# Shaping an antibody interface on ribosomal protein bL27

The target is bL27, a protein of the large ribosomal subunit, from Flavobacterium psychrophilum. The site is a surface of strands and loops where hydrophobic side chains lie among lysines and glutamines.

Target sequence: MAHKKGVGSSKNGRESESKRLGVKIFGGQAAIAGNIIVRQRGSKHNPGENVYMGKDHTLHARVAGLVKFQKKGENKSYVSVVAFEA

Starting antibody Fv: VH: QVQLQQSGPRLVRPSQTLSLTCAISGDSIDSSDASWSWIRQSPSRGLEWLGRTNPFWDGRNDYAVSVKSRITVNPDTSRNQFTLQLNSVTPEDTALYYCARLGNDDSDPPTAFDYWGQGTLVTVSS VL: QSALTQPASVSGSPGQSITISCTGTSSMTRYMQFVSWYQQHPDKAPKVLLYEAKKRPSGVSSRFSGSKSGNTASLTISGLQAEDQADYHCSSVDSNNAQVFGGGTKLTVL

Predicted structure:
């Protein structure tokens, strides 16, 4: 409850919201270019098509479109954006 | 095989809180990036998305504007279920309520409601 | 008032093709690319037929096809069969990342 959005908000001295790790835009949701999709400390999720990883391992949408998460093969998770049609 | 099993009361009096539960088997509610929604259906309004929870990695909830002031969706990862609470109900909240998964990750299809609960007809009446 | 508008009903005879439209408001135009379509028989939950306007999940008959032009997505059912008699719903994500549904279309097979 304390860490969840949409059901009341709460704050404490802890940086769960201040560290802000986690998925920020879920699969089936739309992003615009530059949006943060995932904040992570390592490469738990990898950049797929139309996604790039910053120096801090944050994944960003390269273009506007629909976010998808996909496991490929063994234990690899990829985040892609299906671009809006021109 | 993913299954969504709904439970909760079928009759609620006006001004009370409507509460429903959706229990998940064959999948984990906090698995990767699937999201879990409540959707209702009535003859006058058809299917109406109410809200979702995205519990993966300390996620968030999103709610339809029409009910945002009255709705709460709560995940319960320890019981592998999620609940709907809709406050201050009126007869206009009478509907067939569904829980549903929006497919993601390795789903086929990955961006559509691929599994639905059995539906619970809730009547709001005095 | 709905962001997605469908005709209330359509009908066709066995063997014919029919098309059900789903028209978005102007703000929905770019999101029509992500329309999904659902079939719902009486007393049953909806079942997905198409996603991303044109894509068909495994196990869905090729008699169901989709298209999109501008702010209108369309579901076409070819070779109409008696069991196709059902309600059909379109859905998409909107600019607020909410899910929206069309009003539904009752298909009658004559």
């Amino acid at each position: 409850m304390a860490h969840k959005k949409g059901v009341g908000s709460s704050k404490n001295g802890r940086e769960s919201e201040s560290k802000r790790l986690g998925v920020k835009i879920f699969g089936g949701q739309a992003a615009i270019a530059g949006n943060i999709i995932v904040r992570q400390r390592g490469s738990k999720h990898n950049p797929g098509e139309n996604v790039y990883m910053g120096k801090d391992h944050t994944l960003h949408a390269r273009v506007a479109g629909l976010v998808k998460f996909q496991k490929k093969g063994e234990n690899k998770s990829y985040v892609s954006v299906v671009a809006f049609e021109a | 095989q993913v299954q969504l099993q709904q439970s909760g009361p079928r009759l609620v009096r006006p001004s009370q809180t409507l509460s429903l539960t959706c229990a998940i088997s064959g999948d984990s509610i906090d698995s990767s990036d699937a999201s879990w929604s409540w959707i209702r259906q009535s003859p006058s309004r058809g299917l109406e998305w109410l809200g979702r929870t995205n519990p993966f990695w300390d996620g968030r909830n999103d709610y339809a504007v029409s009910v945002k002031s009255r709705i709460t969706v709560n995940p319960d990862t320890s019981r592998n279920q999620f609940t709907l609470q809709l406050n201050s109900v009126t007869p206009e909240d009478t509907a067939l309520y569904y829980c549903a998964r929006l497919g993601n990750d390795d789903s086929d299809p990955p961006t559509a409601f691929d599994y639905w609960g059995q539906g619970t007809l809730v009547t709001v009446s005095s | 008032q709905s962001a997605l508008t469908q005709p209330a009903s359509v009908s066709g005879s066995p063997g014919q093709s029919i098309t059900i439209s789903c028209t978005g408001t102007s703000s929905m135009t770019r999101y029509m690319q992500f329309v999904s379509w659902y079939q719902q028989h009486p007393d049953k939950a909806p079942k997905v037929l198409l996603y991303e306007a044109k894509k068909r999940p495994s196990g869905v008959s090729s008699r169901f096809s989709g298209s999109k032009s501008g702010n209108t997505a369309s579901l076409t059912i070819s070779g109409l069969q008696a069991e196709d008699q059902a309600d059909y719903h379109c859905s998409s994500v909107d600019s607020n990342n909410a899910q929206v549904f069309g009003g539904g279309t009752k298909l009658t097979v004559l």

Numbering is sequential along each chain. All structures and binding changes here are computed predictions, not measurements.

At the start, the heavy chain meets target Phe26, His45 and Phe69, while the light chain covers target Leu66, Val82 and Phe84. Each step alters the working design, the best so far, and is compared with it.

## The heavy-chain loops and their light-chain neighbours

Q: Heavy-chain Asn54, in CDR-H2, rests on target Phe26, and heavy-chain Asp106, in CDR-H3, grazes target Gln70. What does N54Y/D106Y do?

A: Predicted binding is essentially unchanged, so the working design stands. In a shifted pose, heavy-chain Tyr54 adds a hydrogen bond to target Gln29, and heavy-chain Tyr106 lies against target Gln70 and Lys71. Extra contact need not bring a gain.

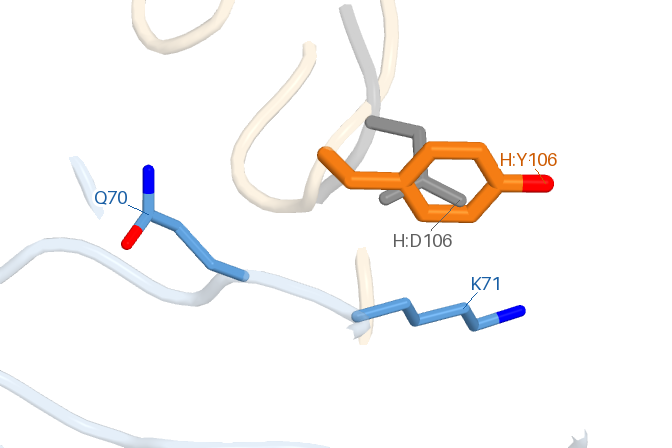
Heavy-chain D106Y beside target Gln70 and Lys71, with the old side chain gray, the new one orange and the target blue. In every panel, a dashed line is a polar contact in that particular model; the discussion ignores those that don't recur across predictions.

Q: Heavy-chain Thr111, in CDR-H3, sits against target Leu66 and Lys68. How does heavy-chain D106Q/T111F fare?

A: Predicted affinity decreases sharply, and no reliable pose emerges. A phenyl ring may be too bulky for the threonine's space, though either substitution could be responsible.

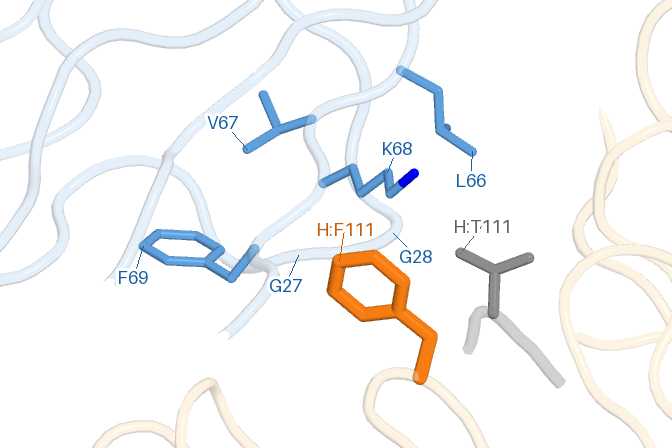
Heavy-chain T111F with target Gly27, Gly28, Leu66 and Lys68.

Q: Light-chain Glu52, in CDR-L2, forms a salt bridge with target Lys68. Light-chain Asn97, in CDR-L3, touches target Gln29 and hydrogen-bonds to the target Ala30 backbone. What follows from E52F/N97Y?

A: The pair is predicted to weaken binding. The pose shifts, light-chain Phe52 finds no lasting partner, and light-chain Tyr97 leans on target Ile25 and Gln29. That packing probably fails to repay the lost polar interactions.

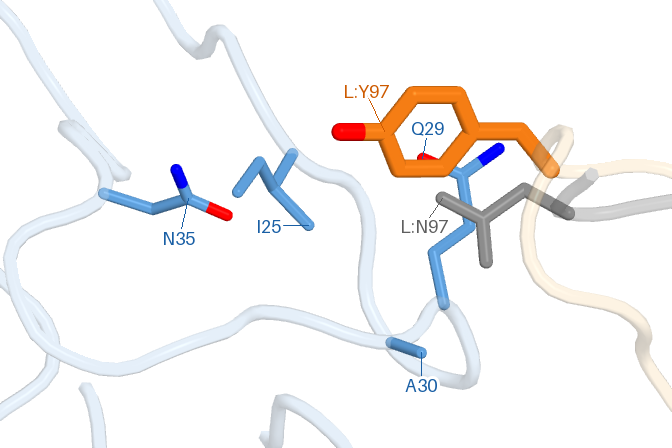
Light-chain N97Y with target Ile25, Gln29 and Ala30.

## CDR-L1 and the heavy-chain loops

Q: Heavy-chain Asn104, in CDR-H3, touches target Gly27 and hydrogen-bonds to the target Phe69 backbone. Light-chain Arg30, in CDR-L1, lies on target Phe84. What about heavy-chain N104L/light-chain R30E?

A: It ranks about the same and is set aside. Heavy-chain Leu104 makes no stable contact, while light-chain Glu30 stays on target Phe84. As the pose shifts, new CDR-H2 packing may offset lost light-chain polar bonds.

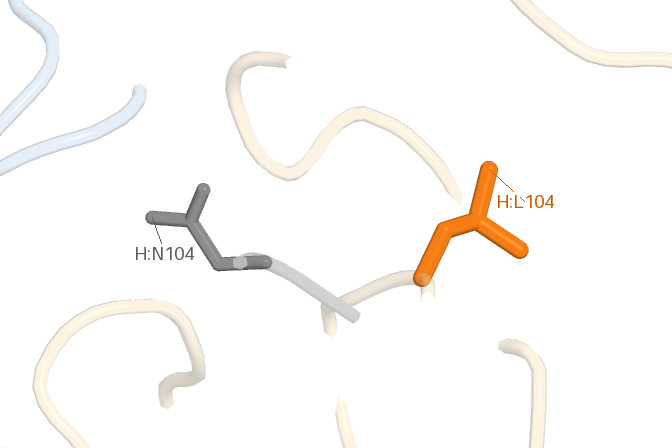
Heavy-chain N104L, with the old binder overlaid on the new pose and no target residue near enough to draw.

Q: Suppose the asparagine on target Phe26 changes instead, giving heavy-chain N54M/light-chain R30E?

A: Predicted binding is greatly reduced, with no dependable pose. Since R30E is tolerated in the previous step, suspicion falls on the flexible methionine or on the combination.

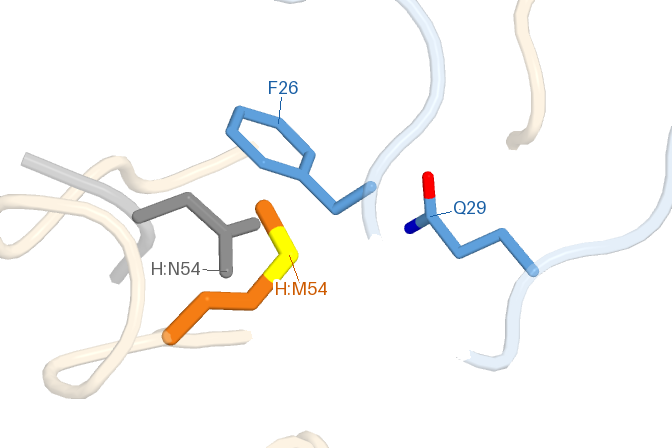
Heavy-chain N54M with target Phe26 and Gln29.

Q: Light-chain Gln33 contacts target Phe84 and Glu85 and hydrogen-bonds to the target backbone at Ala83 and Glu85. What does light-chain R30Q/Q33R bring?

A: Predicted affinity holds roughly level, and the pair is dropped. The antibody adopts a different pose, with both new residues on target Phe84. Light-chain Arg33 loses the backbone bonds but reaches target Ala30, perhaps compensating.

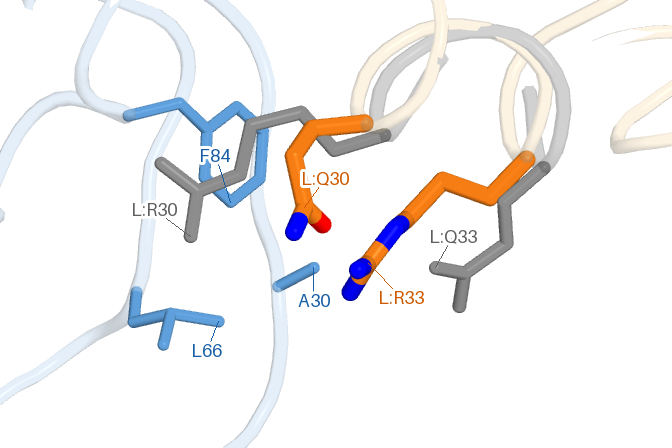
Light-chain R30Q/Q33R with target Ala30, Leu66 and Phe84, the old binder overlaid on the new pose.

Q: Heavy-chain Trp57, in CDR-H2, only brushes target Val23. What if it changes along with the arginine on target Phe84, as heavy-chain W57E/light-chain R30L?

A: This ranks far worse and yields no trustworthy pose. A carboxylate may be poorly suited beside valine, but there are no contacts to confirm this or to clear the leucine.

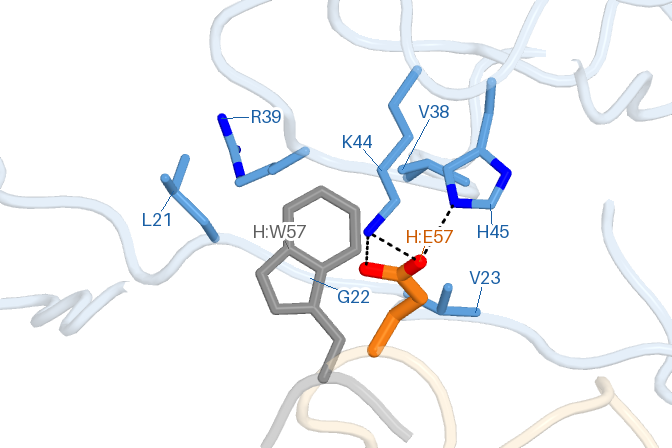
Heavy-chain W57E with target Leu21, Val23, Val38 and Arg39.

Q: Heavy-chain Asp105 skims target Phe69, Gln70 and Lys71, next to the equally peripheral heavy-chain Asp106. What comes of D105L/D106W?

A: Predicted binding is about unchanged, so neither is kept. The pose shifts and neither new side chain settles on the target. Hydrophobic bulk presumably offers little without a surface to cover.

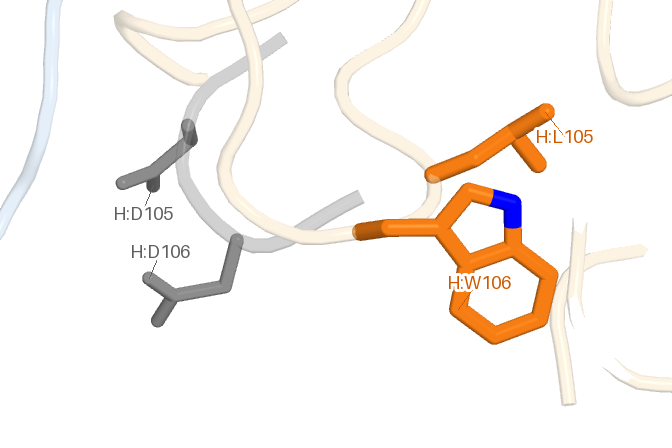
Heavy-chain D105L/D106W, with the old binder overlaid on the new pose and no target residue within drawing range.

Q: Light-chain Phe34 covers target Leu66, Val82 and Phe84, beside the backbone-bonding light-chain Gln33. How does Q33H/F34V compare?

A: It ranks about level, leaving the working design in place. Light-chain His33 keeps the packing without the hydrogen bonds, and the smaller light-chain Val34 reaches only target Leu66. New contacts from heavy-chain Phe56 in the shifted pose may make up the difference.

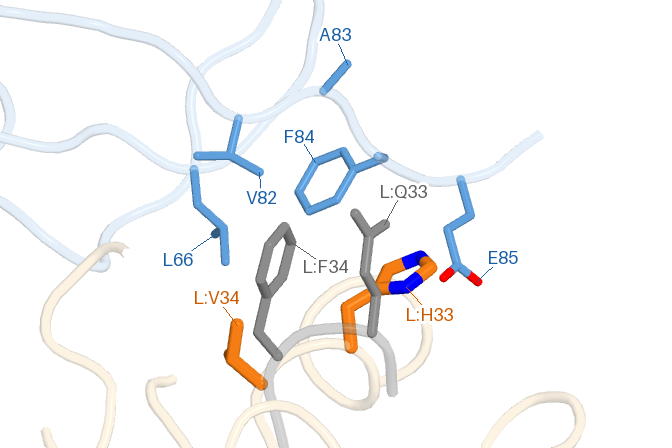
Light-chain Q33H/F34V with target Leu66, Val82, Phe84 and Glu85.

## The heavy chain around target Val23, Phe26 and Phe69

Q: Heavy-chain Trp57 and Asp106 scarcely reach target Val23 and Gln70, respectively. What does W57F/D106Y do?

A: Predicted affinity increases, and this becomes the working design. Heavy-chain Phe57 settles against target Val23, where a smaller ring may fit better. Heavy-chain Tyr106 lies along target Lys71 and Lys72, whose long aliphatic stems can suit a ring, and its backbone hydrogen-bonds to target Gln70.

Target Lys68 also gains a salt bridge with heavy-chain Asp108 and a hydrogen bond with the heavy-chain Pro109 backbone. D106Y gives no gain alongside N54Y, so it cannot simply take the credit.

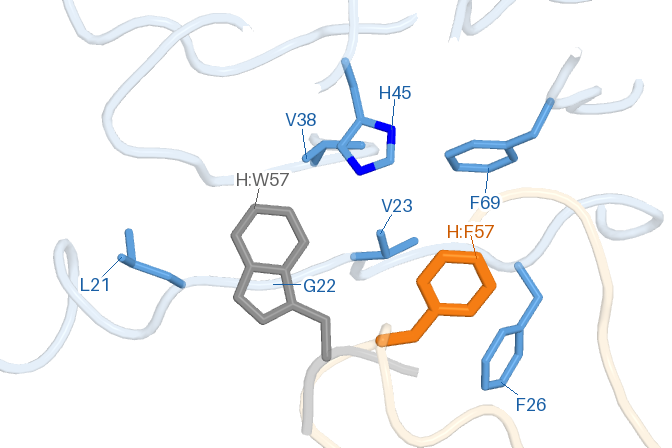
Heavy-chain W57F with target Leu21, Gly22, Val23 and Val38.

Q: Heavy-chain Ser32, in CDR-H1, lightly touches target His45, Phe69 and Ser77, while heavy-chain Asn104 still bonds to the target Phe69 backbone. What about S32I/N104V?

A: Predicted binding hardly moves, and the pair is left behind. Heavy-chain Ile32 presses on target His45 and Phe69, but a valine side chain cannot hydrogen-bond. Gain and loss may cancel.

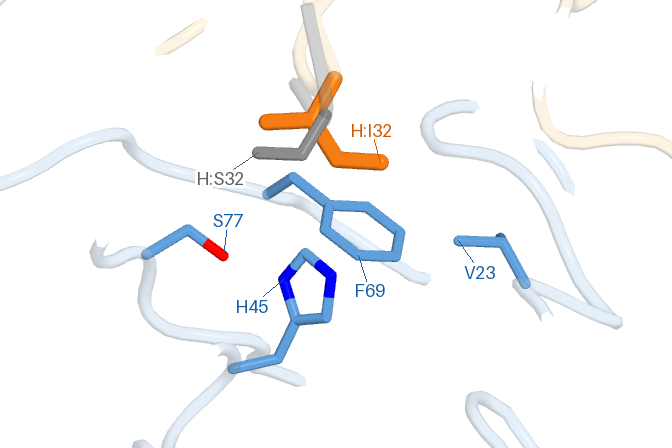
Heavy-chain S32I with target His45, Phe69 and Ser77.

Q: Heavy-chain Asn54 remains on target Phe26, and heavy-chain Asp105 grazes target Gln70 and Lys71. How does N54Y/D105G fare?

A: It ranks much the same and is not retained. Heavy-chain Tyr54 spans target Val23 and Phe26, and the heavy-chain Gly105 backbone bonds to target Lys68. The pose shifts and the heavy-chain Asp108 salt bridge disappears, possibly offsetting those gains.

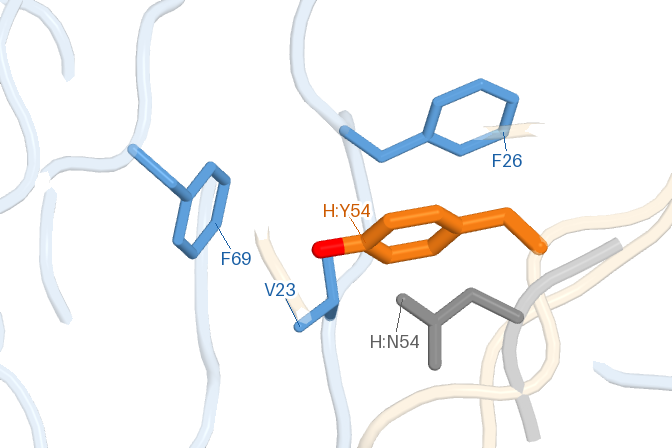
Heavy-chain N54Y with target Val23, Phe26 and Phe69.

Q: In CDR-H2, heavy-chain Arg52 and Asn54 now both lie against target Phe26. What follows from R52H/N54E?

A: The pair is predicted to strengthen binding and joins the working design. Both new residues stay on target Phe26, which heavy-chain Ser35 now also touches, and light-chain Gln99 hydrogen-bonds to the target Gly28 backbone. A shorter side chain than arginine may allow closer seating, and a more negative loop may suit this lysine-rich target.

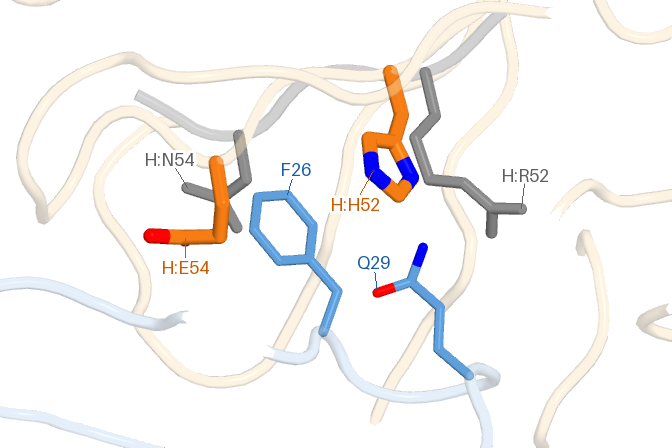
Heavy-chain R52H/N54E with target Phe26 and Gln29.

Q: Heavy-chain His52 touches target Phe26, and heavy-chain Phe57 now rests on target Gly22. What does H52W/F57H bring?

A: Predicted binding is slightly improved, and both are kept. Heavy-chain Trp52 spans target Phe26 and Gln29. Heavy-chain His57 meets target Leu21, whose backbone now hydrogen-bonds with that of heavy-chain Asp58. The broader ring, the backbone pairing or both may contribute.

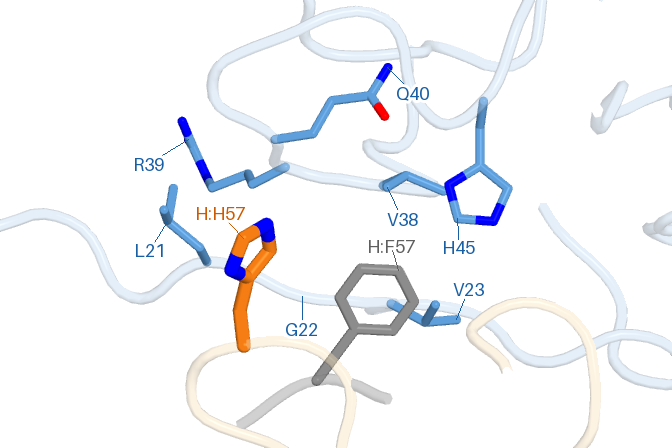
Heavy-chain F57H with target Leu21, Gly22 and Val23.

## The whole interface

The best design carries heavy-chain R52W/N54E/W57H/D106Y with the original light chain. It ranks far better than the start, and its interface is predicted with moderate confidence.

Final design: VH: QVQLQQSGPRLVRPSQTLSLTCAISGDSIDSSDASWSWIRQSPSRGLEWLGWTEPFHDGRNDYAVSVKSRITVNPDTSRNQFTLQLNSVTPEDTALYYCARLGNDYSDPPTAFDYWGQGTLVTVSS VL: QSALTQPASVSGSPGQSITISCTGTSSMTRYMQFVSWYQQHPDKAPKVLLYEAKKRPSGVSSRFSGSKSGNTASLTISGLQAEDQADYHCSSVDSNNAQVFGGGTKLTVL

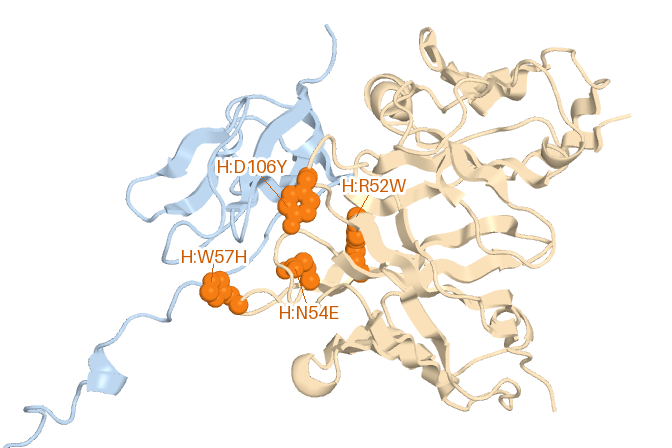
The final complex, with the target pale blue, the binder pale orange and the substituted side chains as orange spheres.

Around target Phe26, the predictions favor an aromatic side chain at heavy-chain 52 together with glutamate at 54. They favor a ring smaller than tryptophan at heavy-chain 57, by target Leu21 to Val23, and tyrosine at heavy-chain 106, by target Lys71. Each preference comes from paired substitutions.

The favored design also places acidic heavy-chain Asp108 and light-chain Glu52 at target Lys68, compact heavy-chain Thr111 against target Leu66, and polar light-chain Asn97 on the target backbone. CDR-L1 covers target Phe84 but tolerates several replacements.

The predictions argue against the pairs that put phenylalanine at heavy-chain 111, methionine at heavy-chain 54, glutamate at heavy-chain 57, or aromatics at light-chain 52 and 97. They favor packing that adds to the existing pose, since no step that moves the antibody ranks better.